The starting design is a 90-residue minibinder set against a calcyphosin-like protein from jawed vertebrates (Gnathostomata), whose sequence here may cover only one domain.

Target: MPGTARHDREMAIQAKKNLTRTTDPIERLRLQCLARGSAGIKGLGRVFRIMDDNKSRTLDFKEFVKGLHDYAVLIDKDEAEKIFQIFDKDGNGTIDFDEFLLTLRISAVVDPFPPTFPIS

Starting design: SLERREALLEMKEKVKGNPGLQRIANVLLNEIPYLESDKEMRAIGRMAKSQPGVSLAQVLDLLGITEKIFPEAESTIDRLAKYVYKAFNQ

The two are predicted to dock like this:
Amino acid sequence: MPGTARHDREMAIQAKKNLTRTTDPIERLRLQCLARGSAGIKGLGRVFRIMDDNKSRTLDFKEFVKGLHDYAVLIDKDEAEKIFQIFDKDGNGTIDFDEFLLTLRISAVVDPFPPTFPIS
Amino acid sequence: SLERREALLEMKEKVKGNPGLQRIANVLLNEIPYLESDKEMRAIGRMAKSQPGVSLAQVLDLLGITEKIFPEAESTIDRLAKYVYKAFNQ
Repeated sequence: MPGTARHDREMAIQAKKNLTRTTDPIERLRLQCLARGSAGIKGLGRVFRIMDDNKSRTLDFKEFVKGLHDYAVLIDKDEAEKIFQIFDKDGNGTIDFDEFLLTLRISAVVDPFPPTFPIS
Repeated sequence: SLERREALLEMKEKVKGNPGLQRIANVLLNEIPYLESDKEMRAIGRMAKSQPGVSLAQVLDLLGITEKIFPEAESTIDRLAKYVYKAFNQ
């Protein structure tokens, strides 16, 4: 189907608009990644994999914040801590970044904008 | 293919107005199919860092688009991304 690049551009524009309207920190982070294009979440995953030299598939809080900032995700430390605590299920100070990235990909969150429908 | 053409258009739009990103994109498009050496990947990473007006996040975006253009090169792009990341963090 034609329009993949146009679709990615339209999704990025829509994600930027949605950023100003959401208070959910996870959704805000998801929208910032999607504003980079449809591969935006995969790109964040690539940063985390690069930081994971020992291939543990986990990040501590410092690494989590650095990876987000290196990927140009705008998030303050308090907000990042809230997200980190949600994913630090054992309270051991580390998170599974595959599980985190999966949560960003899930579209179960109610979208405040309805899907665009063709007008004809 | 249509998918490759659309990714090439995405690349053109992403680098529009930014000569440093344009130079990086040209290197990626010409070199990714033949890129095997860590020495060459380090050199590309340093070249990317040297471009004025270019951020790490922008180069990572170009790598993502490059993967759409050359989907068979994912492992090469992952390796190159590590050298890019190191160059910007030195």

The binder sits on the target mainly through its helices 4 and 5. Its acidic D61, E67, E74 and D78 meet a basic patch formed by the target's R36, K42, R46 and R49. Nearby, binder L60 rests on target Y71, and binder Y85 lies across target I50, M51 and D70. All structures here are computed, and every effect on binding reflects a prediction model's assessment of the interface, not a measurement.

## Variant 1: positions 60 and 67

What does L60V+E67W do? Binder L60 rests on target Y71, and binder E67 forms salt bridges with target K42 and R46.

Prediction: Binding is greatly reduced, and the model cannot place the binder reliably. Tryptophan cannot supply the negative charge and valine has less reach than leucine, so either edit could be responsible.

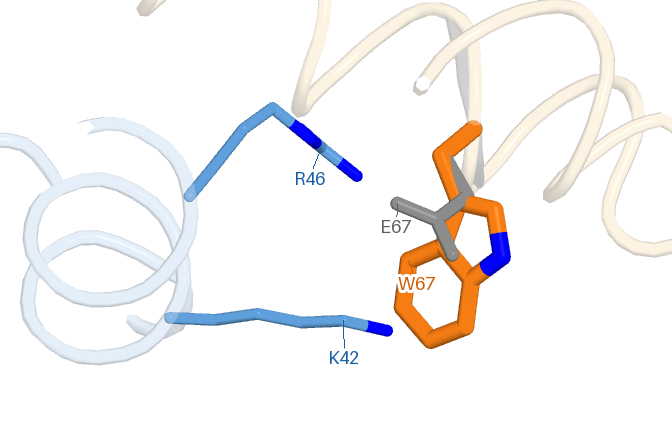
E67W laid onto the earlier pose by target K42 and R46, with the old side chain gray, the new one orange and target residues blue. Throughout, dashed lines are the polar contacts of just the one model drawn; some don't hold up in repeat predictions, and the text doesn't count them.

## Variant 2: positions 61 and 67

How does D61N+E67D fare? Binder D61 lies against target R36 in a salt bridge, while binder E67 pairs with target K42 and R46.

Prediction: It ranks worse than the start. D67 keeps its salt bridges, but N61 makes only a hydrogen bond to the R36 backbone. Binder E10 and K14 gain hydrogen bonds to target S38 and the R36 backbone, respectively. The lost charge at 61 is a plausible cause, though the shorter acid at 67 may also matter.

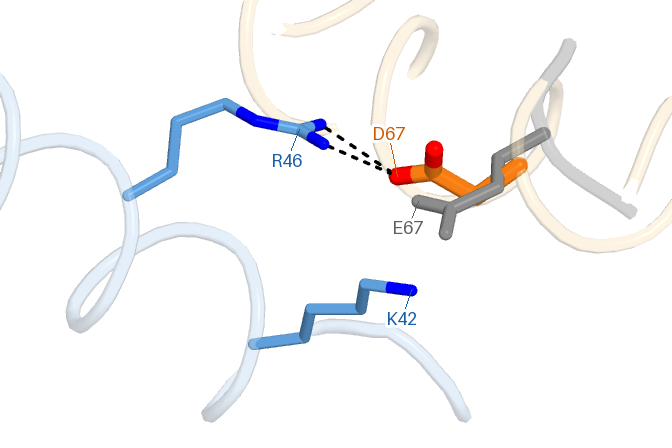
E67D beside target K42 and R46.

## Variant 3: positions 57 and 85

What follows from A57L+Y85R? Binder A57 hydrogen-bonds through its backbone to target R36. Binder Y85 covers target I50, M51 and D70, and hydrogen-bonds to D70.

Prediction: This is expected to be a far weaker binder, with no dependable pose. Leucine may crowd a close approach, or arginine may be a poor replacement for a ring on a partly nonpolar surface.

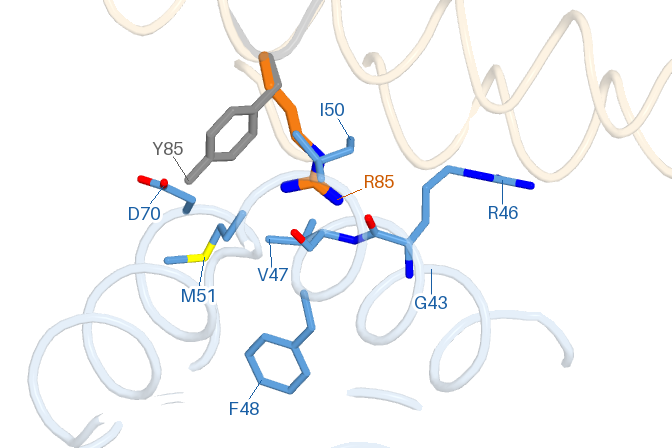
Y85R laid onto the earlier pose, near target residues including I50, M51 and D70.

## Variant 4: positions 68, 75, 77 and 89

What about K68A+S75A+I77V+N89H? Binder K68 forms a salt bridge with target D8 and a hydrogen bond with target S38. In binder helix 5, S75 has no lasting contact, I77 grazes target R46, and N89 hydrogen-bonds to target K66.

Prediction: Binding is improved, and this becomes the best design so far. H89 hydrogen-bonds to both K66 and target D70, A68 and A75 have no stable partner, and V77 still grazes R46. The E10 and K14 hydrogen bonds of variant 2 appear again, while binder Y85 leaves target M51. Histidine's added bond may help, as may removing a lysine near a basic surface, but no edit can be credited alone.

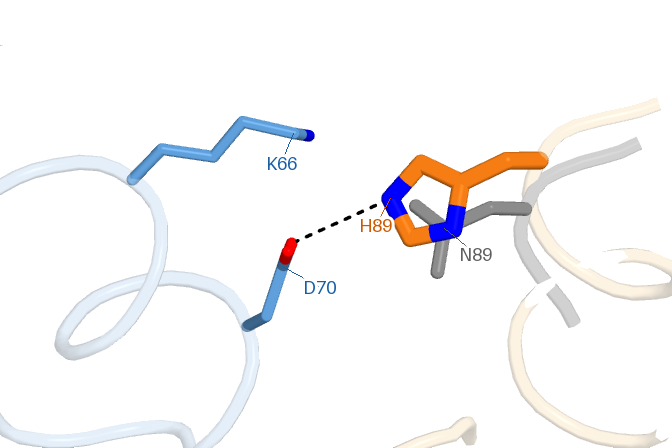
N89H beside target K66 and D70.

## Variant 5: position 61

What happens with D61Y, which replaces the binder aspartate paired with target R36?

Prediction: The variant ranks far worse than the best design so far, and its placement is uncertain. Together with variant 2, this suggests that R36 favors a compact, negatively charged partner. The bulk of the ring may add to the cost.

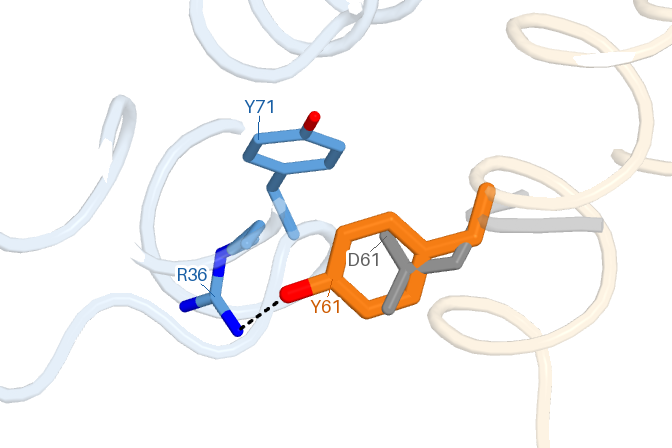
D61Y near target R36 and Y71.

## Variant 6: position 56

Binder L56 leans on target D70. What is the effect of L56A?

Prediction: Binding is reduced. A56 makes no lasting contact, and binder H89 now rests on D70 without its hydrogen bonds to that residue or target K66. Leucine's bulk probably helps hold this edge of the interface in position.

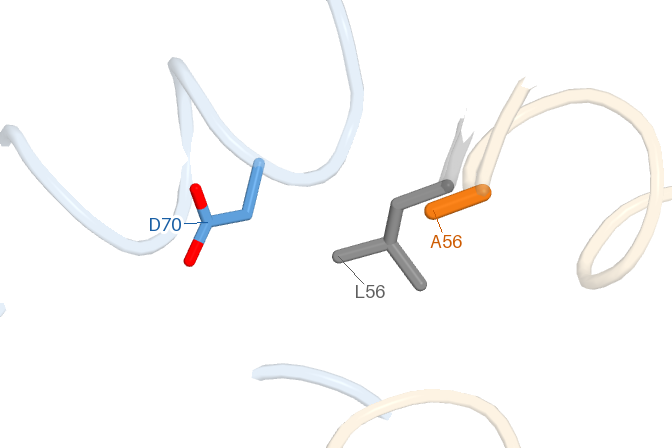
L56A near target D70.

## Variant 7: positions 10 and 81

How does E10L+A81N compare? Binder E10 hydrogen-bonds to the side chain and backbone of target S38, and binder A81 sits against target R46.

Prediction: A much weaker binder is expected, and no convincing pose emerges. Leucine's side chain cannot hydrogen-bond, and asparagine brings a larger, polar group into a close contact. Either could explain the drop.

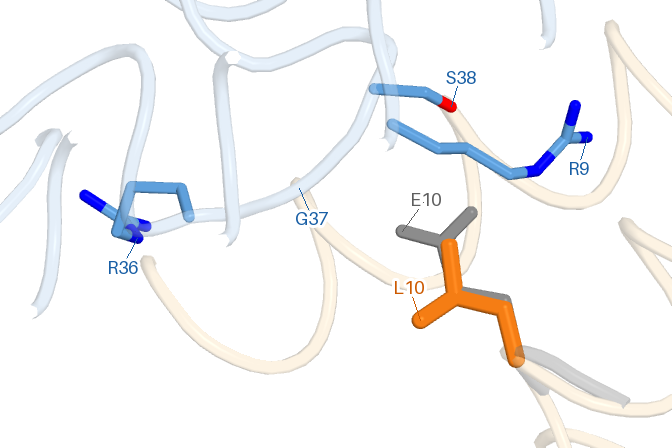
E10L laid onto the earlier pose near target R9, R36, G37 and S38.

## Variant 8: position 73

What does A73H do, at a binder loop position with no regular target contact?

Prediction: It ranks better and is carried forward. H73 also stays clear of the target, but binder E6 and E10 gain salt bridges to target R6 and R9, respectively. The effect appears indirect, perhaps through the shape of the loop.

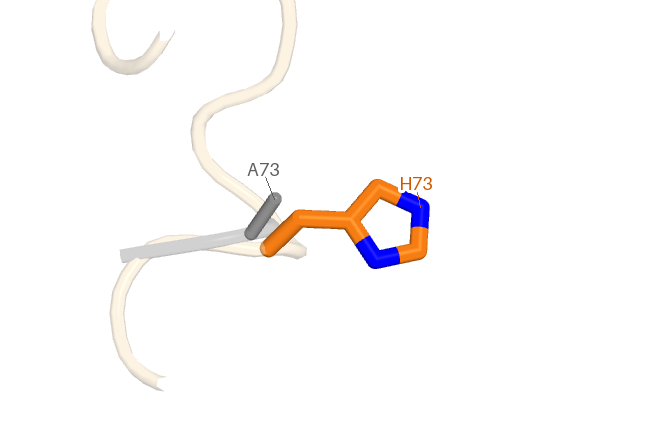
A73H, with no target residue close enough to be drawn.

## Variant 9: position 56

What if L56K puts a positive charge where the binder's leucine meets target D70?

Prediction: Binding is sharply reduced, leaving no trustworthy pose. Lysine might seem a natural partner for aspartate, but both it and alanine fall short of leucine. The position seems to need nonpolar bulk.

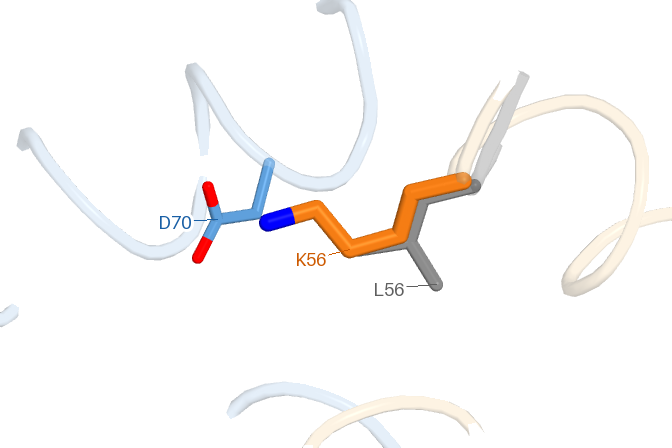
L56K near target D70.

## Variant 10: position 6

What comes of E6L? Binder E6 lies against target R6, forms salt bridges with it and target R9, and makes a backbone hydrogen bond to R9.

Prediction: Binding is essentially unchanged, and the edit is not kept. L6 has no persistent contact, so those salt bridges apparently add little, perhaps because they are exposed to water.

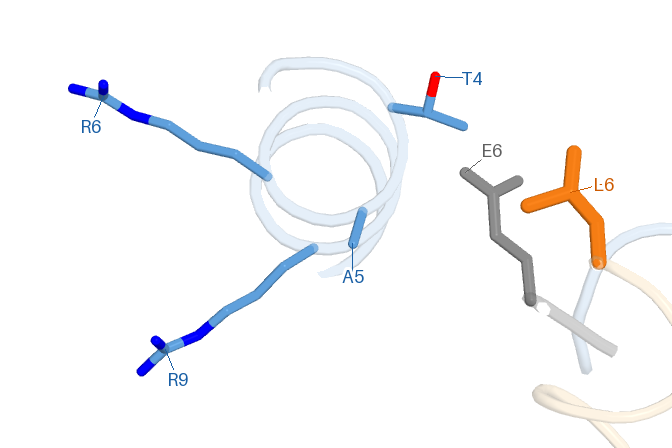
E6L near target T4, A5, R6 and R9.

## Variant 11: positions 3 and 6

And E3R+E6L? Binder E3 just brushes target G3 and T4, while binder E6 pairs with target R6 and R9.

Prediction: This pair ranks worse. Neither new residue holds a contact, and binder E10 loses its salt bridge to R9. Since E6L alone is neutral, E3R is the likely cause, possibly by bringing positive charge toward the target's arginines.

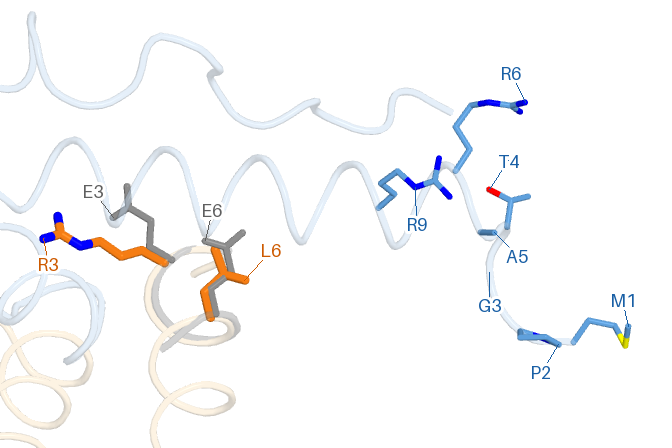
E3R+E6L near the target's N-terminal residues, including G3, T4, R6 and R9.

## Variant 12: position 2

Binder L2 now only skims target R6. How does L2W fare?

Prediction: The ranking stays about level, so the best design so far stands. W2 merely brushes target P2, and binder E6 and E10 lose their salt bridges to target R6 and R9. Those pairings again look dispensable.

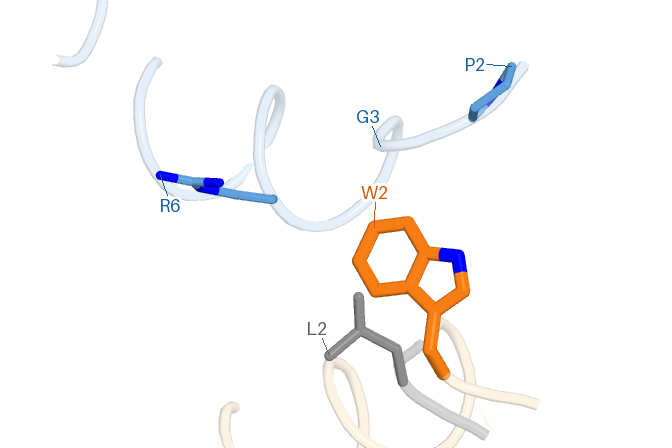
L2W near target P2, G3 and R6.

## Variant 13: positions 14 and 61

What results from K14W+D61S? Binder K14 hydrogen-bonds to the backbone of target R36, and binder D61 pairs with that arginine's charge.

Prediction: It is expected to bind far more weakly, and the model finds no reliable arrangement. Both edits disturb partners of R36. The result fits the other losses of D61, although K14W may contribute.

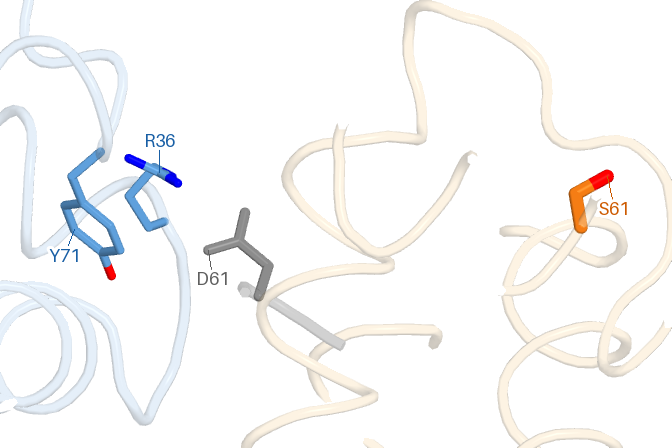
D61S laid onto the earlier pose near target R36 and Y71.

## Variant 14: positions 6, 24 and 30

What does E6L+I24V+N30K bring? Binder E6 pairs with target R6 and R9, whereas I24 and N30, in binder helix 2, have no stable target contact.

Prediction: Binding is improved, and all three edits are kept. None of the new residues holds a contact, and the binder loses its E10 salt bridge to R9 and its L56 packing on target D70. The contacts do not explain the gain. Because E6L alone is neutral, the helix 2 edits probably play a part.

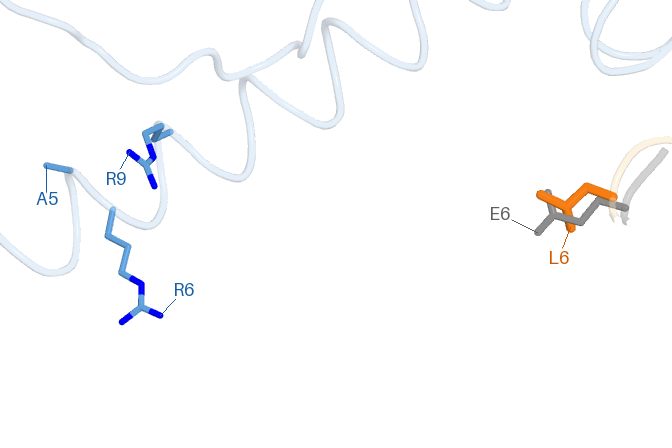
E6L near target A5, R6 and R9.

## Variant 15: positions 10, 81 and 82

Where does E10N+A81N+K82T land? Binder E10 hydrogen-bonds to target S38, while binder A81 and K82 rest on target R46 and I50, respectively.

Prediction: It ranks far worse. N10 trades S38 for packing and a hydrogen bond with target R9, N81 still meets R46, and T82 hardly reaches I50. Binder L6 picks up target A5, but binder K14 lets go of target R36. Losing the hold around S38 and the cover over I50 may both hurt, and A81N cannot be ruled out.

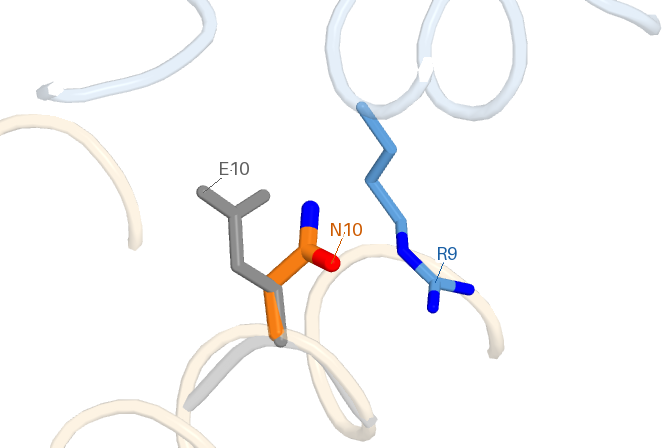
E10N near target R9, with the old binder laid onto the new pose.

## Variant 16: positions 10 and 74

What is the effect of E10L+E74F? Binder E10 hydrogen-bonds to target S38, and binder E74 forms a salt bridge with target K42.

Prediction: Binding is greatly reduced. Neither new side chain finds a steady partner. Binder L56 returns to target D70, but binder K14 loses its hydrogen bond to target R36 and binder D61 its packing there. Nonpolar groups seem ill suited to this polar region. Every variant replacing E10 does poorly, though each carries other edits.

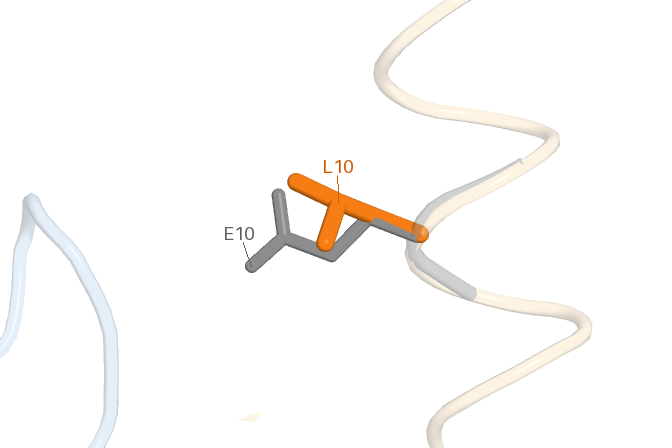
E10L with the old binder laid onto the new pose and no target residue close enough to be drawn.

## Variant 17: position 89

Binder H89 hydrogen-bonds to target K66 and D70. What does H89Y change?

Prediction: A weaker binder is expected. Y89 lies against D70 and hydrogen-bonds to it but misses K66, while binder Y85 gains packing on target V47. Histidine's smaller ring, able to both donate and accept hydrogen bonds, probably fits this lysine and aspartate better.

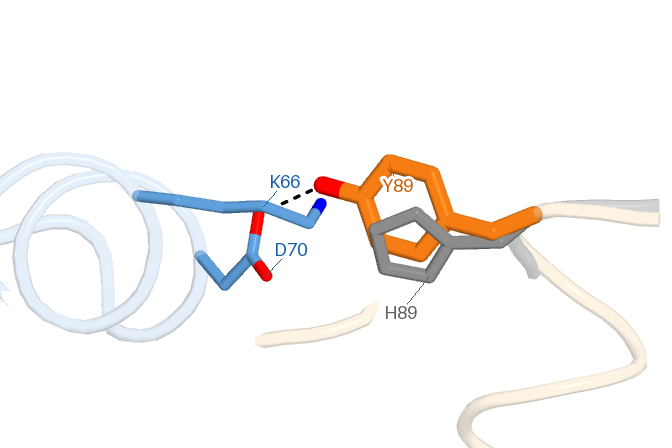
H89Y near target K66 and D70.

## Variant 18: positions 32 and 60

How does I32V+L60F do? Binder I32 has no lasting target contact, and binder L60 rests on target Y71.

Prediction: It ranks better and is kept. F60 settles against target R46, V47 and I50, binder A57 now packs on Y71, and binder L56 regains target D70. V32 stays off the target. The larger ring plausibly fills a nonpolar patch more fully, though I32V may help from within the binder.

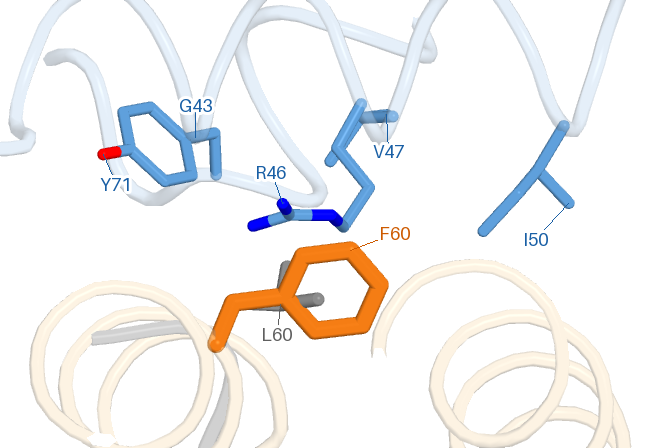
L60F near target G43, R46, V47, I50 and Y71, with the old binder laid onto the new pose.

## The resulting design

Variant 18 is the best overall, carrying E6L+I24V+N30K+I32V+L60F+K68A+A73H+S75A+I77V+N89H. It ranks far better than the start, and its interface is predicted with confidence.

Final design: SLERRLALLEMKEKVKGNPGLQRVANVLLKEVPYLESDKEMRAIGRMAKSQPGVSLAQVFDLLGITEAIFPEHEATVDRLAKYVYKAFHQ

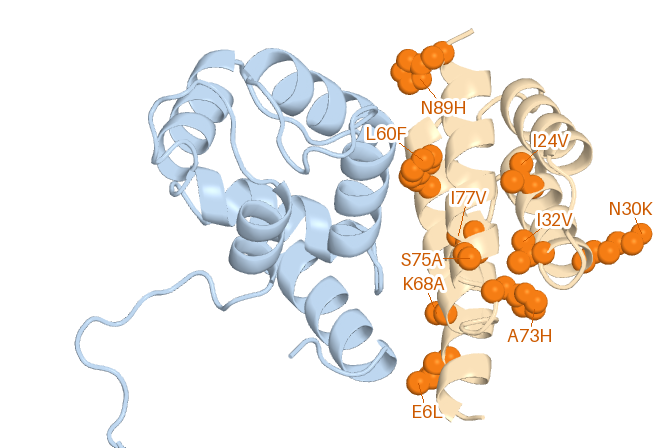
The final complex, with the target pale blue, the binder pale orange and side chains that differ from the start as orange spheres.

## What this target wants

The predictions favor acidic binder residues facing the target's basic patch: D61 for R36, E67 for K42 and R46, and D78 for R46 and R49. Of these, only D61 is tested alone, and D78 is never edited. Binder E10 and K14 add hydrogen bonds along target R36 to S38.

Beside that patch, the predictions favor close packing. Binder F60 covers target R46, V47 and I50, binder Y85 and K82 also lie on I50, and the small A57 and A81 fit against target Y71 and R46. Around target D70, leucine is preferred at binder position 56, along with a histidine at 89 that also reaches target K66.

The results argue against removing the charge at binder position 61, shrinking or charging 56, using tyrosine at 89 or placing arginine at 3. With less certainty, they discourage replacing E10 or putting aromatic residues in place of the acids at 67 and 74. Salt bridges to target R6 and R9 appear optional, while some predicted gains come from edits away from the interface.